Student: How does a binder cover a helical surface where oily and aromatic side chains lie right beside charged ones? That is the problem posed by this site on the rubrerythrin diiron-binding domain-containing protein from an Aerophobetes bacterium.

The target sequence is: MTEKEKLLLALKSALDLEEDFIVKLVPIYQSLVRFSELSEKEKKYVENILSIMESDSVEHKRIVESLIKKIKMEEKDGYQEDAL

The starting minibinder, 93 residues long, is: SDELFEEAVERIFEYGFFYRNLPPEQLRAMFIVLKEMFKQMPAMQPAVYRVLEKYRRRMRERGEDEERRRLVEEVLREVEEIARRRREEEERR

Here is the predicted structure of the unmutated complex.
């Protein structure tokens, strides 16, 4: 196992977790809030935060996907250089 | 739900809490969700306890700020109170 292979596996694992959060957990969390005895103000607060976290997860996926792509291109060239 | 669902929920909470280092406002919202999961999904109570205890332990080990530590300790106390009231209610039946 090379260090690059370990890093790529960890990044893939992170992608899977972000996808599970977006696809599986956010809908469950929204349902829990909808059927709660929380005030409408509290429901709105939590729903807004969930929306922010969902958007962050989508962006985090994009960043991790880009990093995986750069590492794979670096394998051909020998090392990673981050110009972003 | 089954044991695989509980494990998935626990892993995703660990990911969000430990890797993303949620700001206190987002942490508060997630703790509200965990309390509702505890109330509305009794089968998930062990997973909720494990997540909260792991978070509390992590905050003590890393020396995270006191606000986060107080939040998780408050939530643990609240979920224990929910469990205690249900046990008393069941004992009356």
């Amino acid at each position: 196992m090379t260090e690059k292979e370990k890093l790529l596996l960890a990044l893939k694992s992170a992608l899977d977790l972000e996808e599970d959060f977006i696809v599986k957990l956010v809908p469950i969390y929204q349902s829990l809030v909808r059927f709660s005895e929380l005030s409408e103000k509290e429901k709105k607060y939590v729903e807004n935060i969930l929306s922010i976290m969902e958007s962050d997860s989508v962006e985090h996926k994009r960043i991790v996907e880009s990093l995986i792509k750069k590492i794979k291109m670096e394998e051909k060239d020998g090392y990673q250089e981050d110009a972003l | 739900s089954d044991e695989l669902f509980e494990e998935a929920v626990e892993r995703i909470f660990e990911y969000g809490f430990f890797y993303r280092n949620l700001p206190p406002e987002q942490l508060r919202a997630m703790f509200i969700v965990l309390k509702e999961m505890f109330k509305q999904m009794p089968a998930m109570q062990p997973a909720v306890y494990r997540v909260l205890e792991k978070y509390r332990r992590r905050m003590r080990e890393r020396g995270e700020d006191e606000e986060r530590r107080r939040l998780v300790e408050e939530v643990l106390r609240e979920v224990e109170e929910i469990a205690r009231r249900r046990r008393e209610e069941e004992e009356r039946r």

Tutor: It has to shield nonpolar surface while leaving charges with water or a partner, and it meets the site mainly through its first two helices. All structures and outcomes here are computational predictions, not measurements. Each design is made from, and compared with, the best one so far, which we call the reference.

Student: What impact does Gly16Phe have on binding strength?

Tutor: Predicted binding strength increases. Gly16, in the binder's first helix, has no lasting contact with the target, whereas phenylalanine reaches target Phe21 and Met53. The ring probably fills an empty hydrophobic space. Binder Phe5, Tyr15 and Arg20 also gain contacts, and this design becomes the reference.

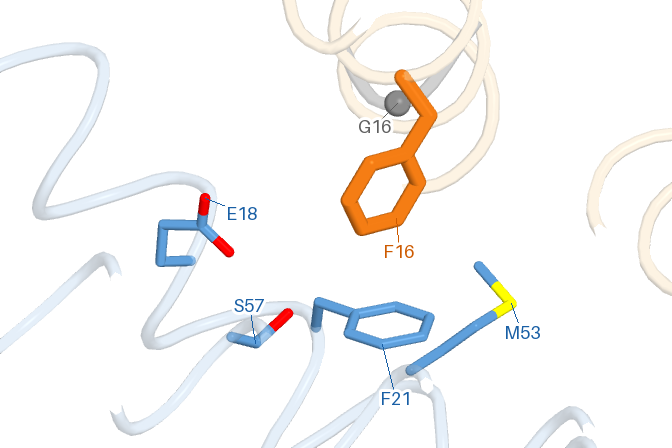
Gly16Phe is shown with the old residue in gray, the new side chain in orange, and target Glu18, Phe21, Met53 and Ser57 in blue. Here and below, any dashes link polar atoms that lie close in one sampled model; the discussion ignores those that don't recur across predictions.

Student: Should I worry about what Ile12Val does to binding?

Tutor: No, it is predicted to enhance it. In the first helix, Ile12 rests against target Asp20, Phe21 and Leu25. Valine keeps the latter two and trades Asp20 for Leu17, so the shorter side chain may fit more comfortably among nonpolar neighbors. The swap joins Phe16 in the reference.

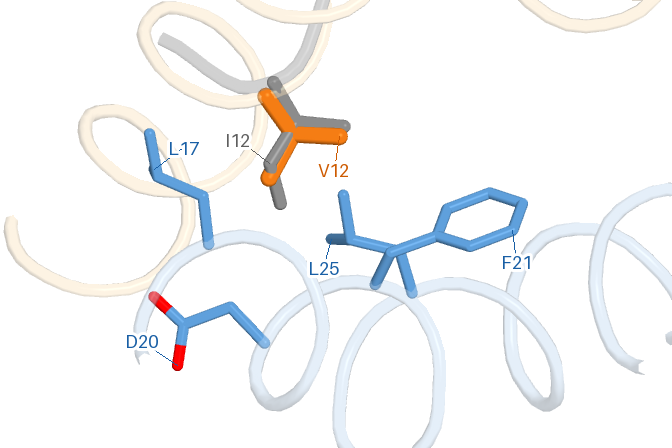
Ile12Val is shown with target Leu17, Asp20, Phe21 and Leu25.

Student: Can you tell me whether Ala8Lys with Arg69Leu improves or worsens binding?

Tutor: The pair improves predicted binding. Ala8, in the first helix, only grazes target Asp20 and Leu25. Lysine forms a salt bridge with Asp20, although it also lies against the like-charged target Lys24. Binder position 69, in the fourth helix, makes no steady contact before or after. This comparison alone cannot assign the credit, and both swaps enter the reference.

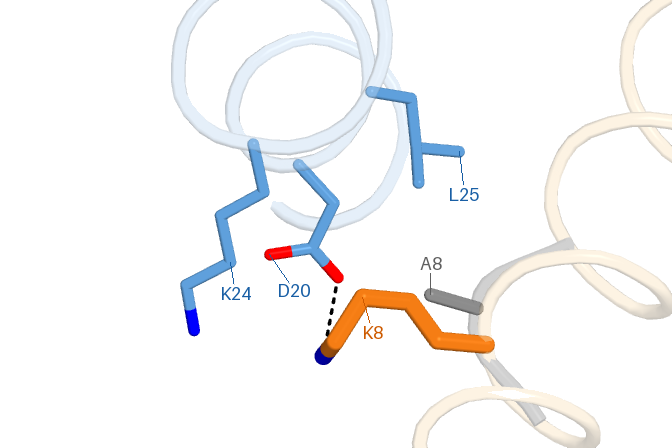
Ala8Lys is shown with target Asp20, Lys24 and Leu25.

Student: Does the binder bind the target better with Ile32Trp?

Tutor: No, it is predicted to bind worse. Ile32, in the second helix, nestles against target Leu38 and Val46. Tryptophan keeps both and adds Val33 and Ser36, but binder Glu36 loses target Ser36 and binder Phe5 loses target Leu25. The large ring may disturb how the helices sit. The reference keeps isoleucine.

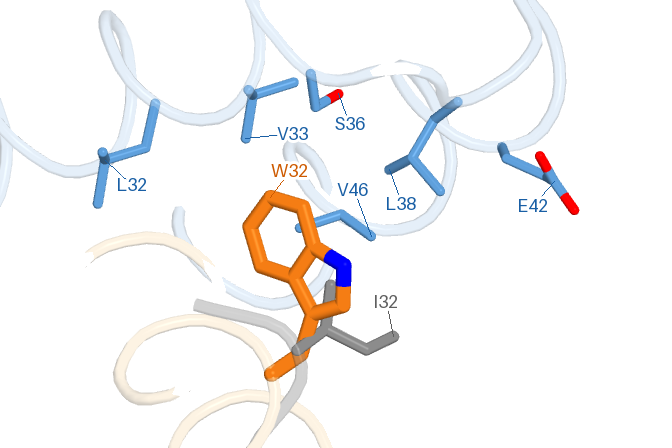
Ile32Trp is shown with target Val33, Ser36, Leu38 and Val46 among its neighbors.

Student: Is the interaction likely to be reinforced by Leu71Glu?

Tutor: No, the prediction leaves it about as it is. Neither residue at this fourth-helix position engages the target, which may be why the new charge matters little. The swap is not kept.

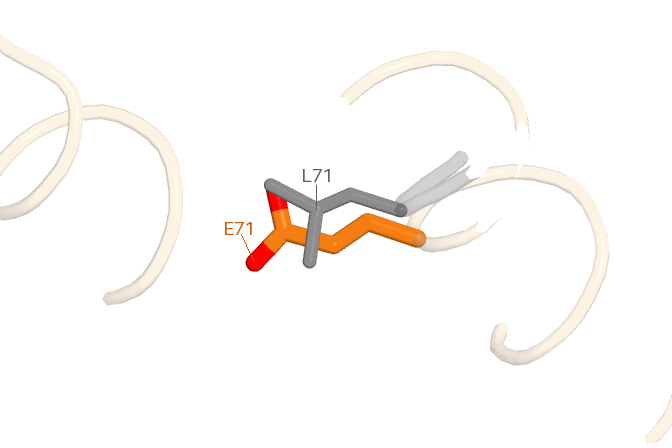
Leu71Glu is shown with no target residue close enough to draw.

Student: What is the impact of Phe16Met together with Ala29Lys?

Tutor: Predicted binding strength falls sharply. In the reference, binder Phe16 meets target Phe21, and binder Ala29, in the second helix, meets target Ile49. The new design cannot be placed on the target with confidence, so there are no new contacts to interpret. Losing an aromatic ring could hurt, as could pushing a long, charged side chain against a nonpolar one. Neither swap is retained.

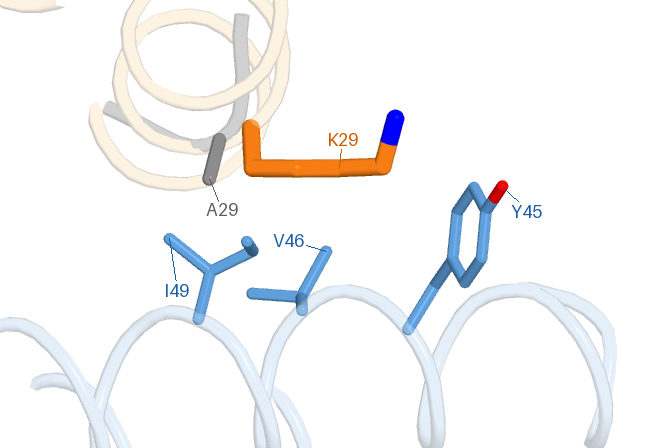
Ala29Lys is shown with target Tyr45, Val46 and Ile49.

Student: Should I be concerned about Met30Leu with Val79Ala?

Tutor: Yes, binding is predicted to worsen. Met30, in the second helix, touches target Leu50 and Met53, while leucine touches Tyr29 and Met53. Binder Phe13 also loses target Tyr29, and binder Leu22 loses target Met53. Branched leucine may fit less well than flexible methionine, but Val79Ala, in the fourth helix and without target contact, could instead affect the binder's fold. The reference stands.

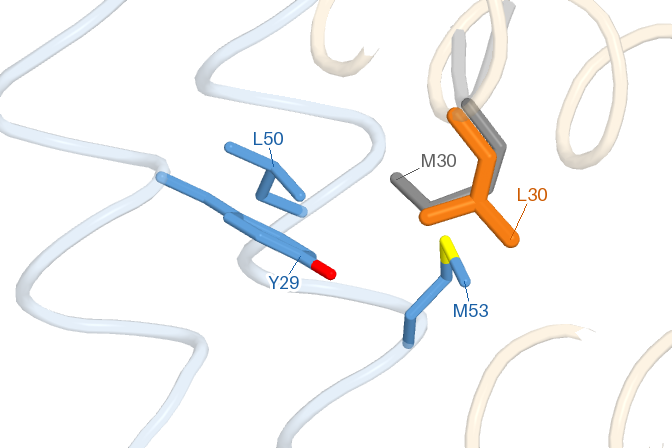
Met30Leu is shown with target Tyr29, Leu50 and Met53.

Student: Does Glu25Asp improve or worsen binding?

Tutor: Neither; it looks neutral in the prediction. This second-helix residue hydrogen bonds to target Tyr45 through its backbone, so shortening the side chain can preserve the bond. Aspartate also touches target Ile49, without evident benefit, and Glu25 stays.

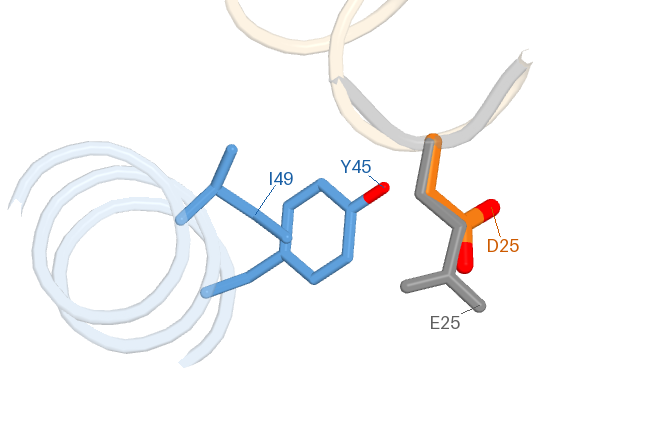
Glu25Asp is shown with target Tyr45 and Ile49.

Student: Is binding better with Gln26Val?

Tutor: No, it is predicted to be about the same. Both side chains lie against target Ile49 and Met53 from the second helix, suggesting that valine can replace the packing of glutamine's carbon chain. A new salt bridge between binder Arg20 and target Asp56 brings no clear advantage, and the reference is unchanged.

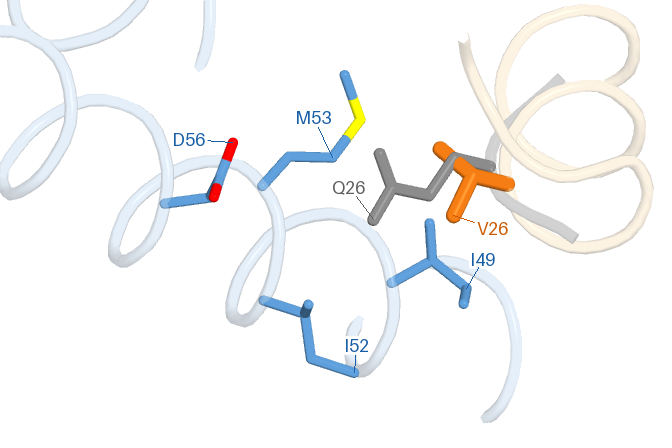
Gln26Val is shown with target Ile49, Ile52, Met53 and Asp56.

Student: Is Ile32Lys likely to reinforce the interaction?

Tutor: No, it is predicted to undermine it severely. Lysine keeps target Leu38 and forms a salt bridge with target Glu42, but gives up Val46. Binder Phe5 also loses target Leu25 and Ile28. An ion pair apparently cannot repay the lost hydrophobic packing. Together with the tryptophan result, this suggests a need for a medium-sized nonpolar residue, and Ile32 stays.

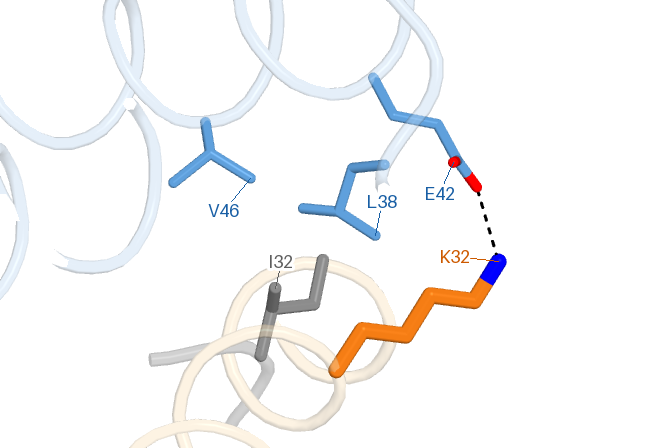
Ile32Lys is shown with target Leu38, Glu42 and Val46.

Student: How does Lys8Ala affect binding strength?

Tutor: Predicted binding strength is essentially unaffected. Restoring alanine removes the salt bridge to target Asp20, but also the possible repulsion from target Lys24, so the two may cancel. Since Leu69 is still in the binder, the earlier gain may owe more to Arg69Leu, though the contacts do not explain how. The reference retains Lys8.

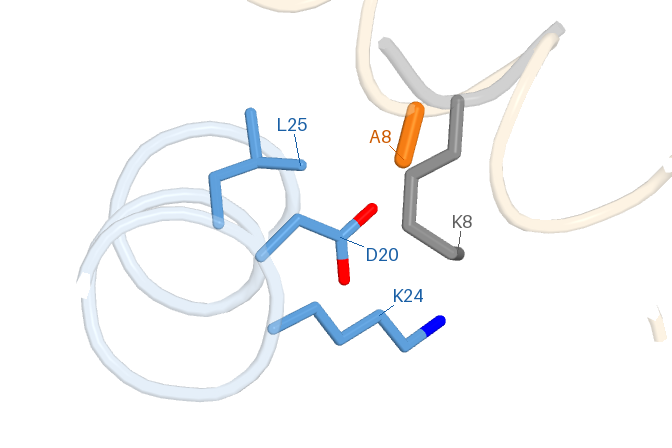
Lys8Ala is shown with target Asp20, Lys24 and Leu25.

Student: Is Glu25Met anything to worry about?

Tutor: No, it seems to leave predicted binding alone. The backbone hydrogen bond to target Tyr45 survives the loss of the charge. Glutamate, aspartate and methionine all perform similarly here, as suits a contact made by the main chain. The swap is not adopted.

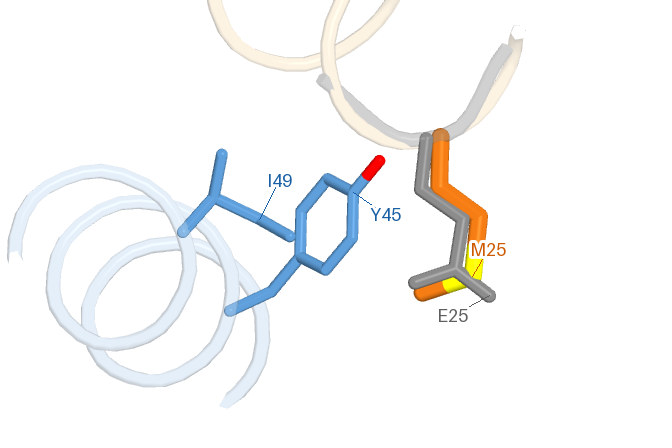
Glu25Met is shown with target Tyr45 and Ile49.

Student: Can you tell me whether Glu3Tyr with Glu36Trp helps or hurts?

Tutor: The pair greatly worsens predicted binding. Glu3, in a binder loop, sits near the like-charged target Asp20, while tyrosine there has no stable contact. In the second helix, Trp36 keeps glutamate's contact with target Ser36 and adds Glu37. Binder Lys39 gains a salt bridge to that Glu37, but binder Gln40 loses its hydrogen bond to the backbone of target Leu32. The bulky ring may distort this edge, although the swaps are not separated here. Both are dropped.

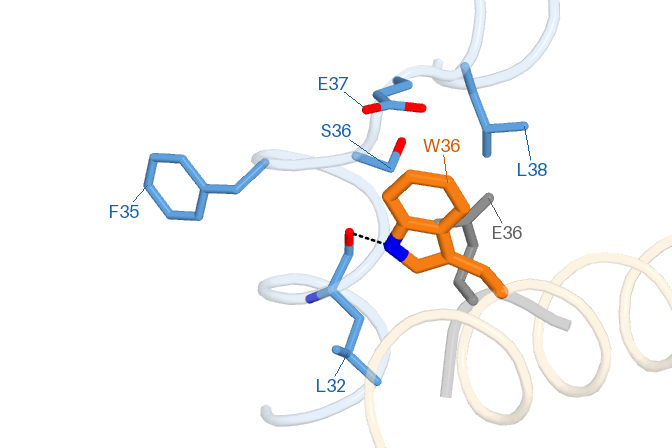
Glu36Trp is shown with target Leu32, Phe35, Ser36, Glu37 and Leu38.

Student: Does the binder hold the target better with Arg20Lys?

Tutor: No, modelled binding is about the same. Lysine preserves this first-helix position's salt bridge with target Glu18 and its packing against His60. It also hydrogen bonds to that histidine, while binder Tyr15 stops doing so. Either positive residue seems adequate, and Arg20 remains.

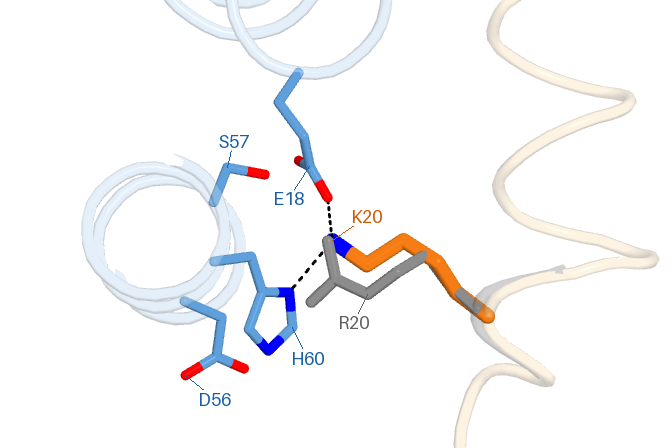
Arg20Lys is shown with target Glu18, Asp56, Ser57 and His60.

Student: Would Lys8Leu be expected to reinforce the interaction?

Tutor: No, it is expected to weaken it greatly. Leucine leaves target Asp20 and Lys24 for Leu25 and Ile28. Binder Arg11 loses target Leu17, and binder Tyr15 loses its hydrogen bond to target His60. The missing salt bridge is an unlikely explanation, because alanine lacks it too. More plausibly, the larger nonpolar side chain draws the helix into a poorer position. Lys8 stays.

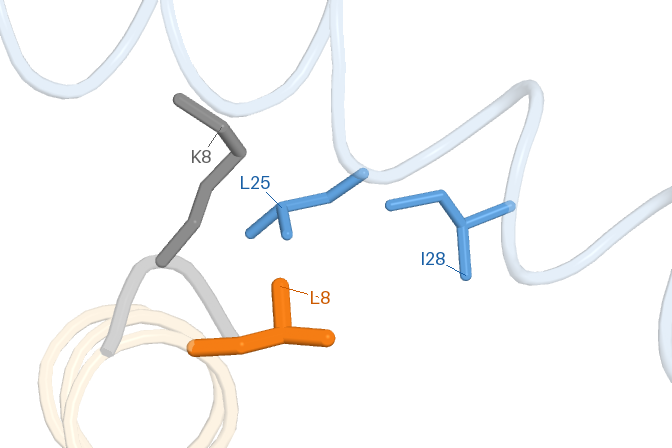
Lys8Leu is shown with target Leu25 and Ile28, with the old binder laid onto the new pose.

Student: What does Leu76Ile do to binding strength?

Tutor: Computed binding strength is about the same. One nonpolar residue replaces a similar one in the fourth helix, and neither has a persistent target contact. The reference keeps leucine.

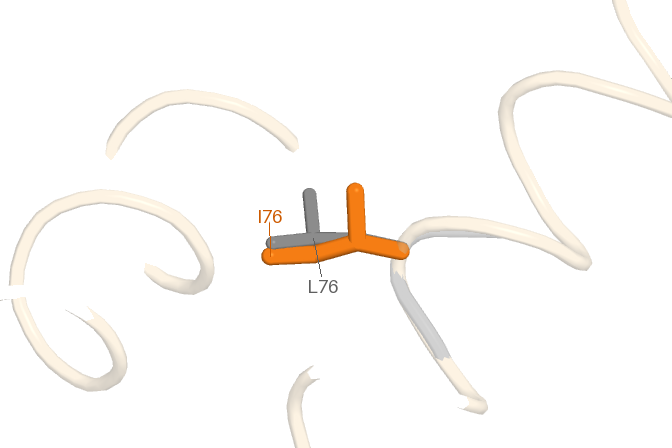
Leu76Ile is shown with no target residue near enough to include.

Student: Should I worry about combining Glu25Asp and Val33Ile?

Tutor: No, the pair is predicted to leave binding much as it is. Asp25 again keeps the backbone bond to target Tyr45 and touches Ile49. In the second helix, Ile33 retains valine's contact with target Tyr29 and extends to Val46. There appears to be room for the extra carbon but little reward, so neither swap is carried forward.

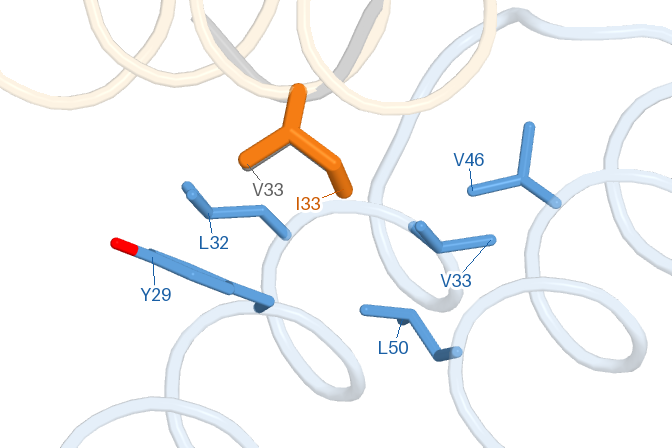
Val33Ile is shown with target Tyr29, Leu32, Val33, Val46 and Leu50.

Student: Does Arg86Glu improve binding or worsen it?

Tutor: Neither, according to the prediction. The charge reverses at a fourth-helix position where neither side chain engages the target, so the interface probably feels little of it. The reference is unchanged.

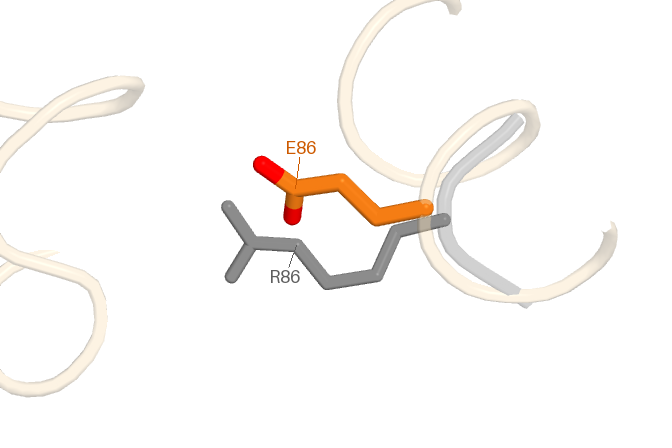
Arg86Glu is shown with no target residue within drawing range.

Student: Does the binder bind better with Glu36Tyr?

Tutor: No, it is predicted to bind far worse. Glutamate touches target Ser36, while tyrosine spreads across Ser36, Glu37 and Leu38. Binder Lys39 again pairs with target Glu37, but binder Ile32 loses target Leu38, so the ring may displace useful packing. This also makes tryptophan at this position a plausible cause of the earlier pair's decline. Glu36 stays.

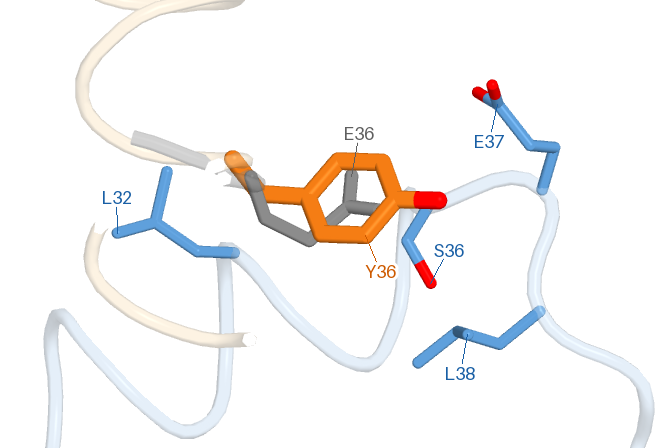
Glu36Tyr is shown with target Leu32, Ser36, Glu37 and Leu38.

Student: Which design is best overall?

Tutor: It is the reference carrying Gly16Phe, Ile12Val, Ala8Lys and Arg69Leu. Its predicted binding is far better than that of the starting design, and its interface is modelled with confidence.

Its sequence is: SDELFEEKVERVFEYFFFYRNLPPEQLRAMFIVLKEMFKQMPAMQPAVYRVLEKYRRRMRERGEDEERLRLVEEVLREVEEIARRRREEEERR

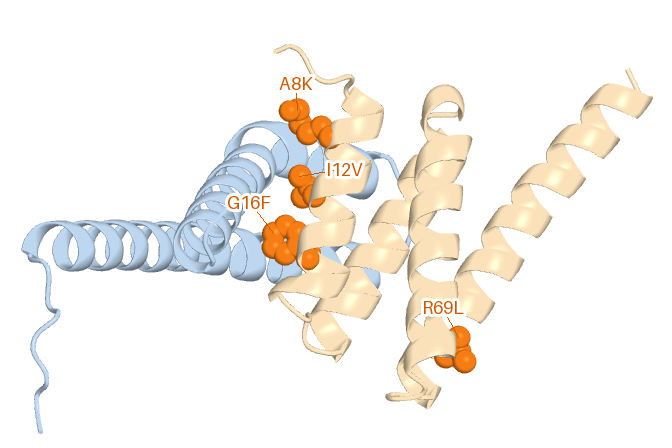
The final complex is shown with the target in pale blue, the binder in pale orange, and the side chains from Ala8Lys, Ile12Val, Gly16Phe and Arg69Leu as orange spheres.

Student: So what does this target want from a binder?

Tutor: The predictions favor two helices with nonpolar side chains sized to the surface. On the binder's first helix, that means an aromatic ring at 16 against target Phe21, and a compact valine at 12 against target Phe21 and Leu25. On the second, they favor a medium-sized nonpolar residue at 32 against target Leu38 and Val46. Binder Ala29 and Met30, which cover target Ile49, Leu50 and Met53, are sensible to keep, though that evidence comes from paired swaps.

At the polar rim, binder Tyr15 hydrogen bonds to target Glu18 and His60, and either arginine or lysine at binder position 20 pairs with that glutamate. Binder position 8 accepts lysine or alanine, and positions 25, 26 and 33 tolerate the alternatives tried. Binder Leu69 is worth retaining, although its role is unexplained.

The predictions disfavor leucine at binder position 8, tryptophan or lysine at 32, and tyrosine, probably also tryptophan, at 36. Each makes new target contacts while established ones disappear elsewhere, so a swap is best judged by what happens across the whole interface.